An antibody Fv against AP endonuclease

The starting design was an antibody Fv, a pair of heavy and light variable domains, set against a largely helical surface of AP endonuclease.

Target sequence: MKINGVELPDLDVLDLEVAEKFEKSLQNINNLKDRSKDMGLSENIRILCTAVFELFNTMFGEGTDRKIFGDKVNLLTCVTALEELVTQMSSRKNELEEKMKKYSPNRATRRNSK

Starting design: VH: QVQLQESGPGLVKPSETLSLTCTVSGGSISSGGYSWGWIRQPPGKGLEWIGSILINLLTYYNPSLKSRVTISVDTSKNQFSLKMNSMTAADTAVYYCAREIRERAEGEGPSYLVYFDYWGQGTLVTVSS VL: QSALTQPPSVSGAPGQRVAISCTGSSANIGGYGFVHWYQQLPRTAPKLLIYGNDQRPSGVPDRFSGSQSGTSASLVITGLQPEDEADYFCQSFDDIFFDIVFGTGTKVTVL

Predicted structure:
Amino acid sequence: MKINGVELPDLDVLDLEVAEKFEKSLQNINNLKDRSKDMGLSENIRILCTAVFELFNTMFGEGTDRKIFGDKVNLLTCVTALEELVTQMSSRKNELEEKMKKYSPNRATRRNSK
Amino acid sequence: QVQLQESGPGLVKPSETLSLTCTVSGGSISSGGYSWGWIRQPPGKGLEWIGSILINLLTYYNPSLKSRVTISVDTSKNQFSLKMNSMTAADTAVYYCAREIRERAEGEGPSYLVYFDYWGQGTLVTVSS
Amino acid sequence: QSALTQPPSVSGAPGQRVAISCTGSSANIGGYGFVHWYQQLPRTAPKLLIYGNDQRPSGVPDRFSGSQSGTSASLVITGLQPEDEADYFCQSFDDIFFDIVFGTGTKVTVL
């Protein structure tokens, strides 16, 4: 998959450990976004970007944040990279669900066709 | 040919919670990586963004409304919803749901498109004692 | 949370050119945000008219054009038609608070 112009390994979205890591990391970021309303601009950038760095390192391994972001700590870049990841993981899940529909016709159709 | 339709009460009492639902047809709410937004317009006034949800995972709220607003998705019904608590007369408005495009543009630095390509017809919500 | 500033109204005769300004700041129009425009005919929902500063969706006549420079944007209507009488809203993105900001709106009157 490509994130911020950087090629990363595909994730197995049906793997329990992958799904649990992703959900936990996203919950942490959403909680920090709620608290960031009470912070100054520089503190907000630091905390949210660090949480995004940690998410990518958790999902893809240590050093992934350096590959994607280099030495820059930019809130827009971090948030858009996160949005790209969320979108691509959701799209992968939907593609797998659509494939499963092709092999499992609706219940009424299966019964009638024997 | 995605279509959006708002539904919910047209009248809400002061201090109560508004609950609106947007039903999406002609496409899946969870497909394509779209965001889904709520916008309101007080009678004779301009447009105000309330908030958005990216898929069912990331929420964005107008800072001035954030303490009162929750946006959620029900993928099984192909719907997304708005809850707004502590309603007052100032919240009387037409409420729109819309499909939201969020795109990173290529270029010398980060650039970002966020806009609404399909809108519901709107539903008037009046807050009255 | 600042609204983008638009003139309250502009007017023109059929066939004339009108321009609608949209003034923001370095946090939105002058920053990473693109400008989008919506047309709202009387008693209807807004409709996307221009996106990405200057792009027309399919079905929008080429007499509508948009531009952006610095912290401002402009919507130009050439060959003004009676059906162009509507409210027009600009919209951008604030890259500090990640919020969506609309303009104050401009009523176009066809004389």

All structures and outcomes here came from computation, and none was measured. Binder residues carry H: or L: and are numbered sequentially along each chain, not by an antibody scheme; unprefixed residues are the target's.

In CDR-H2, H:Leu57 and H:Leu58 covered a hydrophobic patch formed by Leu26, Leu82 and Val86. Nearby, Glu83 paired with H:Arg102 and hydrogen-bonded to H:Tyr60 and H:Tyr112. In CDR-L3, L:Phe98 lay against another greasy patch, Leu75, Leu76 and Val79. Each design was compared with the parent sequence, meaning the best found up to then.

1. Predicted affinity for the H:E108K + L:Y32F variant stayed about the same. Position H:108 in CDR-H3 had no stable target contact with either charge. In CDR-L1, L:Phe32 rested on Leu76 as the tyrosine had, suggesting that the hydroxyl added little. The parent sequence stood.

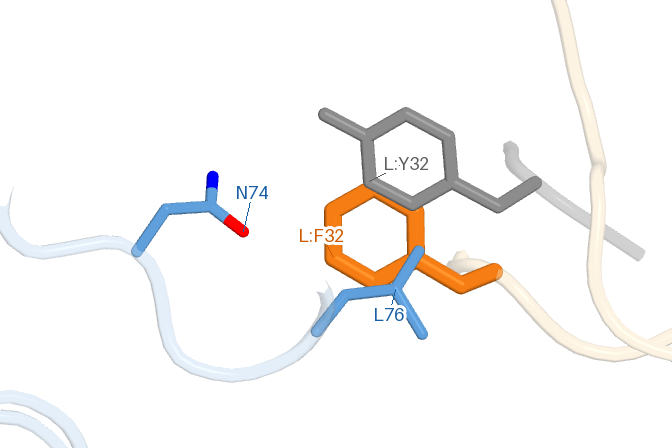
L:Y32F beside Asn74 and Leu76, with the old side chain gray, the new one orange and target residues blue. Only one of the repeated predictions is pictured each time, with dashes for its possible hydrogen bonds; some don't hold up in repeat predictions, and the text doesn't count them.

2. The H:I55L + H:Y60H variant showed reduced predicted binding. H:Ile55 had lain against Val86 and Ser90, and H:Tyr60 had hydrogen-bonded to Glu83. The variant could not be placed reliably on the target, so no new contacts explained the loss, and both CDR-H2 mutations were dropped.

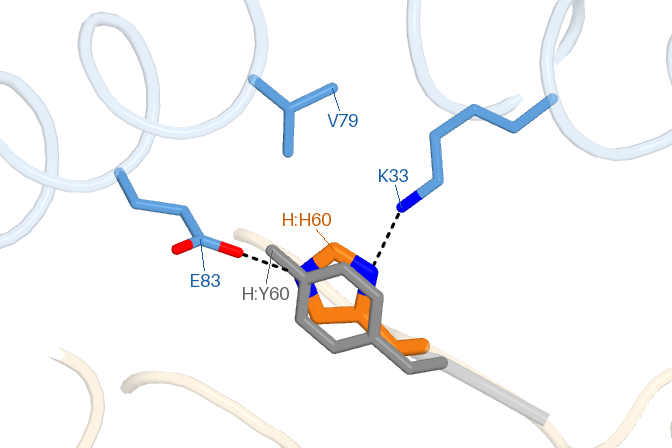
H:Y60H with Lys33, Val79 and Glu83.

3. Once H:I55Q + H:Y112L was introduced, the Fv became a tighter binder in the model. H:Gln55 kept the contacts with Val86 and Ser90, a partly polar site that plausibly suited an amide. H:Leu112 only grazed Leu76, Thr80 and Glu83, giving up the tyrosine's packing and hydrogen bond, while H:Pro110 gained contact with Thr77. These changes did not clearly account for the gain. The pair entered the parent sequence.

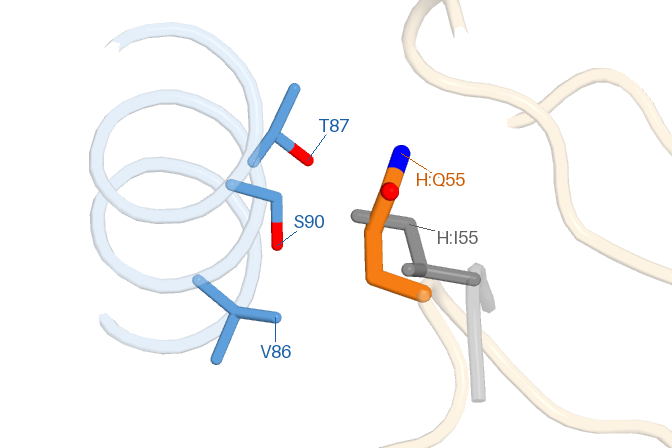
H:I55Q with Val86, Thr87 and Ser90.

4. Predicted affinity for the H:S30I + H:Y60F variant went down. In CDR-H1, H:Ile30 kept the backbone hydrogen bond to Asn94 and added packing there. H:Phe60, lacking a hydroxyl, lost the bond to Glu83 and lay against Val79 and Glu83 instead of Lys33. Placing nonpolar groups against polar ones may have been costly at either site. Neither mutation was kept.

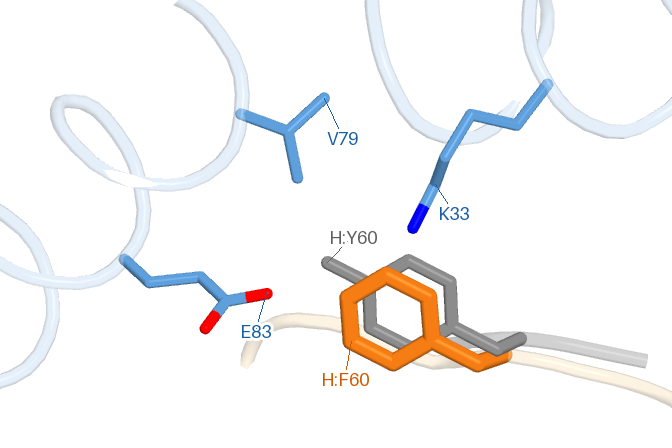
H:Y60F with Lys33, Val79 and Glu83.

5. The L:I96G + L:F98L variant showed greatly improved predicted binding. L:Ile96 had touched Leu41, whereas the glycine made a backbone hydrogen bond to Asn44. L:Leu98 held Leu75 and Val79 but released Leu76. L:Phe97 now met Leu41, L:Asp95 met Leu76, and the H:Tyr61 backbone bonded to Lys37. Smaller side chains may have let CDR-L3 settle more closely. Both mutations joined the parent sequence.

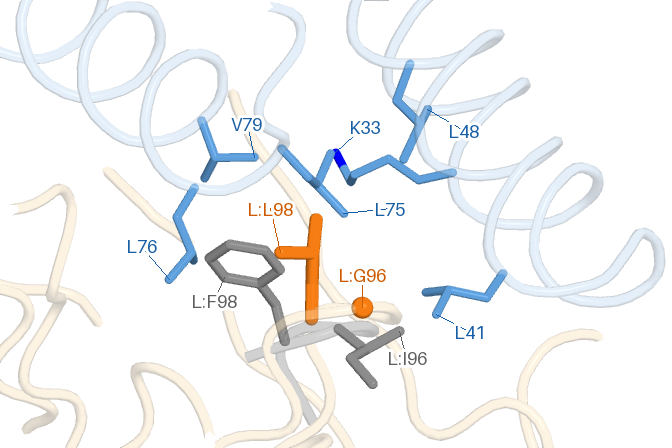
L:I96G and L:F98L with Leu41, Leu75, Leu76 and Val79.

6. With L:D95L + L:F97P, the Fv was modelled as a weaker binder. L:Leu95 touched Leu76 as the aspartate had. L:Phe97 had spread across Lys37, Gly40, Leu41 and Asn44, but proline merely brushed Ser36, and Lys37 lost its links to L:Asp99 and H:Tyr61. Removing the broad ring was a plausible cause, though not an isolated one. The pair was discarded.

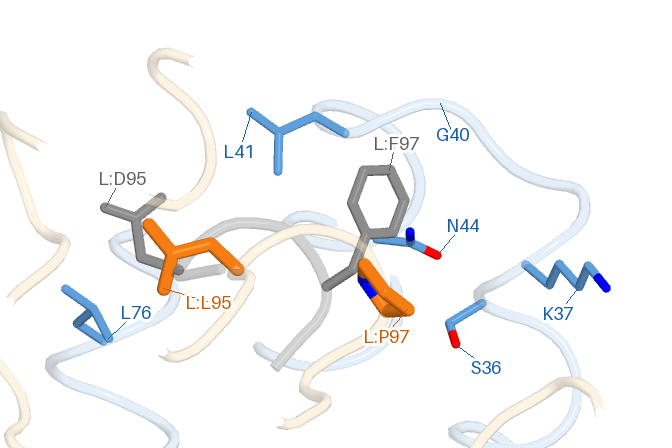
L:D95L and L:F97P with Lys37, Leu41, Asn44 and Leu76.

7. Computed affinity for the L:L98F + L:D99W variant fell. Restoring L:Phe98 recovered its contact with Leu76, while L:Asp95 lost its own. L:Trp99 leaned on Lys37 but could not replace the aspartate's salt bridge, and the H:Tyr61 bond to that residue disappeared. Lost charge pairing or added bulk could have been responsible, and the parent sequence was retained.

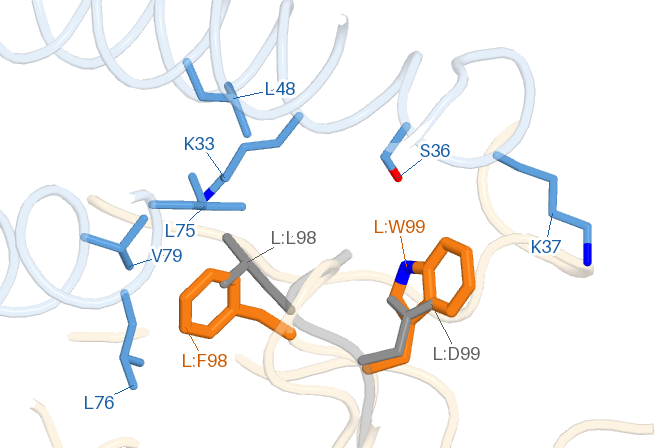
L:L98F and L:D99W with Lys37, Leu75, Leu76 and Val79.

8. The H:Y60G + L:Y32L variant showed essentially unchanged predicted binding. Glycine gave up the tyrosine's contacts with Lys33 and Glu83, while L:Leu32 still reached Leu76. Apparently H:Tyr60 was dispensable in this setting, which cautioned against blaming designs 2 and 4 simply on its lost hydrogen bond. Neither mutation was adopted.

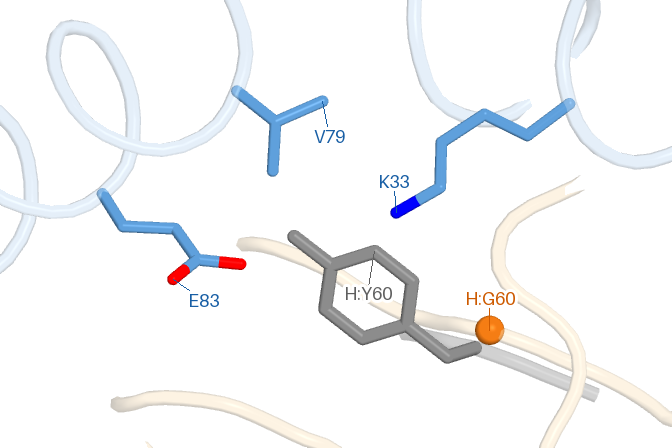
H:Y60G with Lys33, Val79 and Glu83.

9. After H:L58I + L:D95V, the Fv was predicted to be neither a tighter nor a weaker binder. H:Ile58 no longer reached Leu26 but still covered Leu82, Glu83 and Val86, and L:Val95 kept the contact with Leu76. The hydrophobic patch seemed to accept either isomer at H:58. The parent sequence stayed as it was.

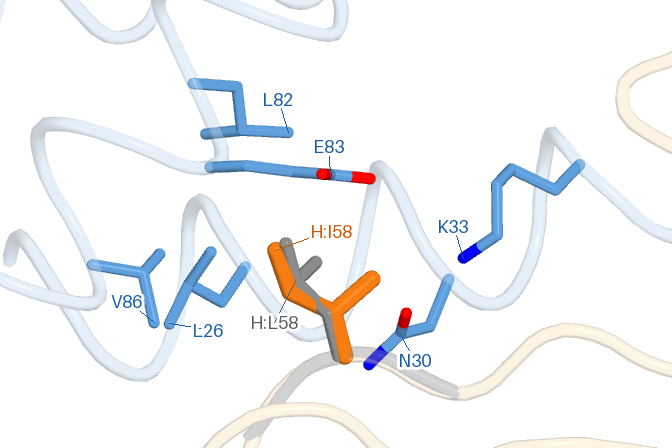
H:L58I with Leu26, Leu82, Glu83 and Val86.

10. Predicted affinity for the H:S30L + L:L98V variant dropped sharply. H:Leu30 touched Asn94 but lost the backbone hydrogen bond. L:Val98 left Leu75 and scarcely reached Val79, probably because it was too short. The Fv also shifted, losing heavy-chain contacts with Asn30 and Lys37. Both mutations were set aside.

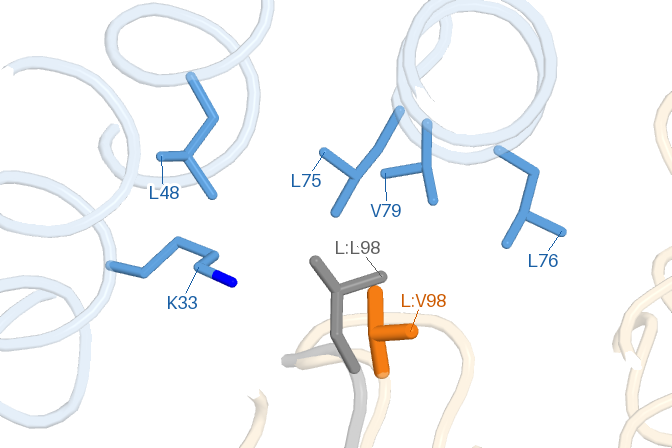
L:L98V with Leu75, Leu76 and Val79.

11. The L:Q55K + L:G96V variant showed weaker binding in the model. Position L:55 in CDR-L2 made no lasting target contact before or after. L:Val96 kept the backbone bond to Asn44 and touched Leu41, but L:Phe97 lost its packing on both, and H:Tyr61 let go of Lys37. A side chain at L:96 may have displaced its more useful neighbor. The pair was not kept.

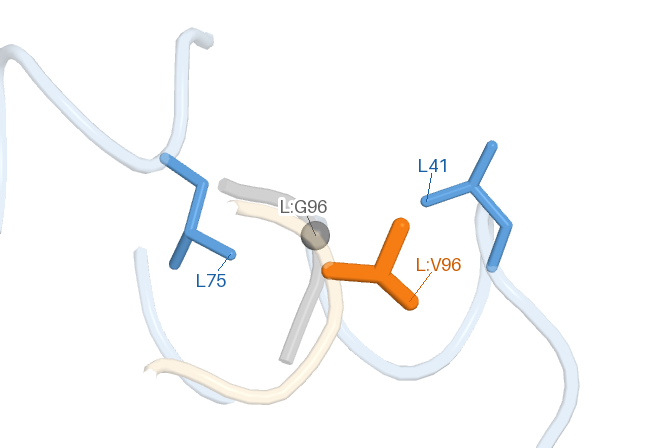
L:G96V with Leu41 and Leu75.

12. Once H:L58S + L:L98Q was introduced, the Fv became a far weaker predicted binder. H:Leu58 had covered the patch around Leu82 and Val86, and L:Leu98 had covered Leu75 and Val79. No trustworthy arrangement emerged for the variant, but polar replacements would be expected to suit these greasy surfaces poorly. Both leucines stayed.

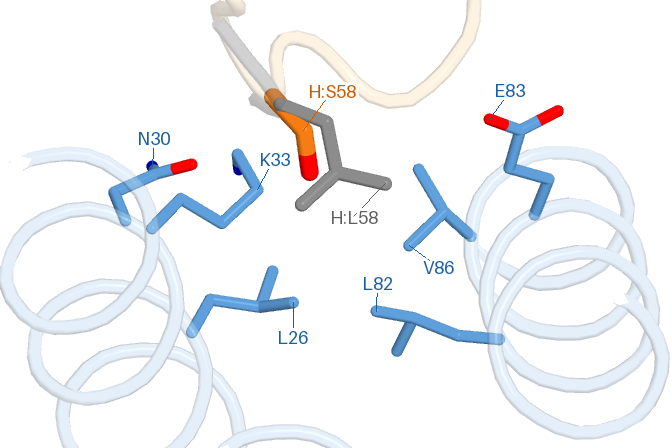
H:L58S, laid onto the parent's pose, with Leu26, Leu82 and Val86.

13. Modelled affinity for the H:L58T + H:P110A variant went down steeply, and its placement was again uncertain. Threonine put a hydroxyl where leucine had met a mostly nonpolar surface, while alanine removed the CDR-H3 proline ring that had rested on Leu76 and Thr77. Either could have mattered, and neither was carried forward.

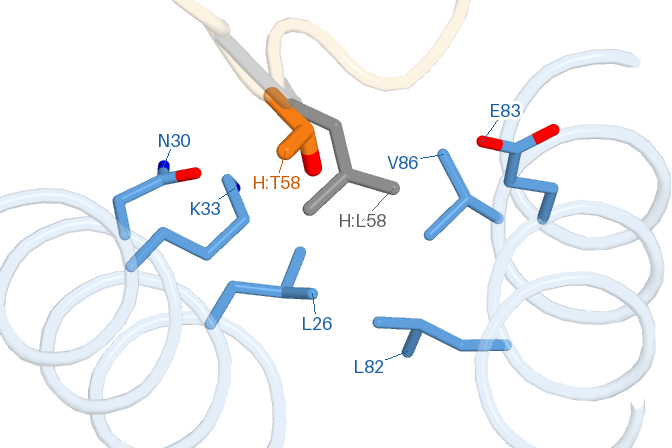
H:L58T, laid onto the parent's pose, with Leu26, Leu82 and Val86.

14. The H:R102P + L:G96S variant showed much reduced predicted binding, with no dependable model of the complex. Proline could not reproduce the salt bridge from H:Arg102 to Glu83 and might have distorted CDR-H3. Serine added a side chain where glycine's backbone had bonded to Asn44. Their effects could not be separated, and both were dropped.

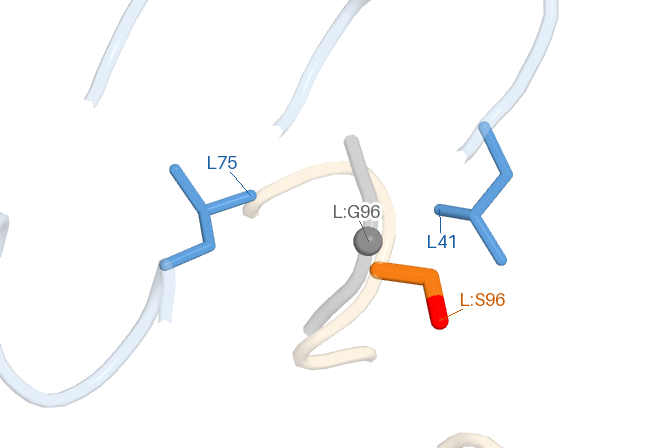
L:G96S with Leu41 and Leu75.

15. With H:N56G + H:G109P, the Fv was predicted to bind more tightly. Position H:56 had no persistent target contact in either form. H:Pro109, unlike the glycine, packed against Asn74 and Leu76, although H:Pro110 left Leu76. H:Glu108 gained a salt bridge to Lys72, and H:Gln55 reached Thr87. Proline may have stiffened CDR-H3 in a useful shape, though the glycine in CDR-H2 could also have contributed. Both entered the parent sequence.

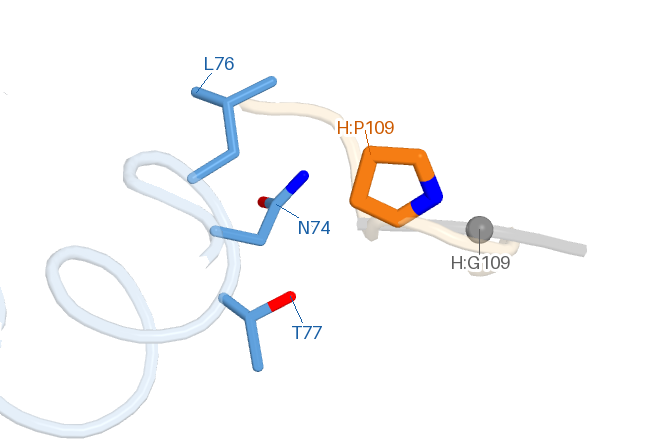
H:G109P with Asn74, Leu76 and Thr77.

16. Predicted affinity for the L:Y32L + L:D95L variant declined. Both leucines touched Leu76, as their predecessors had, while H:Lys66 lost Asp34 and H:Pro110 lost Thr77. The local contacts offered no clear reason. L:D95L had also appeared in the weaker design 6, whereas L:Y32L had been tolerated in design 8, hinting that L:Leu95 fitted poorly. Neither was retained.

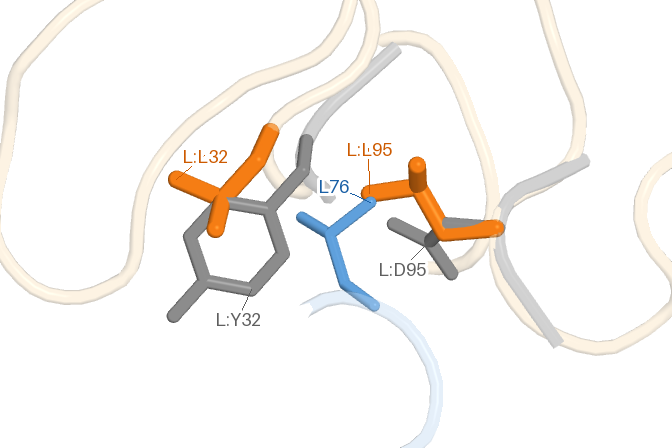
L:Y32L and L:D95L with Leu76.

The best overall was design 15, carrying H:I55Q + H:N56G + H:G109P + H:Y112L + L:I96G + L:F98L. Its interface was modelled with confidence, and its predicted binding was far better than that of the starting design.

Final design: VH: QVQLQESGPGLVKPSETLSLTCTVSGGSISSGGYSWGWIRQPPGKGLEWIGSILQGLLTYYNPSLKSRVTISVDTSKNQFSLKMNSMTAADTAVYYCAREIRERAEGEPPSLLVYFDYWGQGTLVTVSS VL: QSALTQPPSVSGAPGQRVAISCTGSSANIGGYGFVHWYQQLPRTAPKLLIYGNDQRPSGVPDRFSGSQSGTSASLVITGLQPEDEADYFCQSFDDGFLDIVFGTGTKVTVL

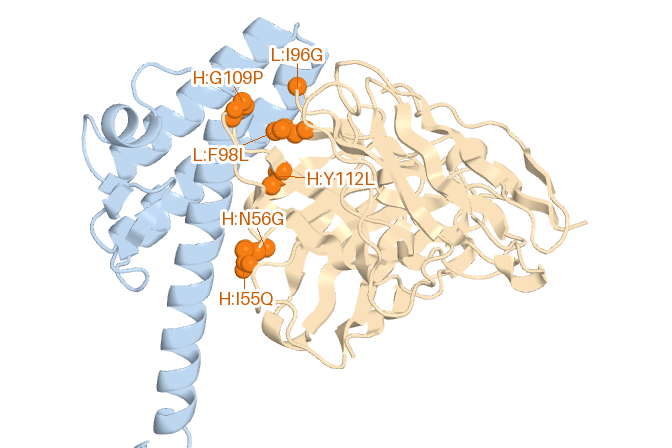
The whole final complex, with the target pale blue, the binder pale orange and side chains differing from the start as orange spheres.

Because mutations came in pairs, the preferences at single positions remained inferences. The predictions favored aliphatic cover on both hydrophobic patches: H:Leu57 with leucine or isoleucine at H:58 over Leu26, Leu82 and Val86, and leucine at L:98 over Leu75 and Val79. Around these, they favored glycine at L:96 beside an aromatic L:Phe97, glutamine at H:55, and prolines at H:109 and H:110 along the stretch from Asn74 to Thr80. Opposite charges completed the modelled interface, with H:Arg102 on Glu83, L:Asp99 on Lys37 and H:Glu108 on Lys72.

The predictions argued against polar residues at H:58 or L:98, a shorter or bulkier residue at L:98, any of the side chains tried at L:96, and large hydrophobic residues at H:30 or L:95. They also disfavored designs that gave up the L:Phe97 ring or the salt bridges to Glu83 and Lys37.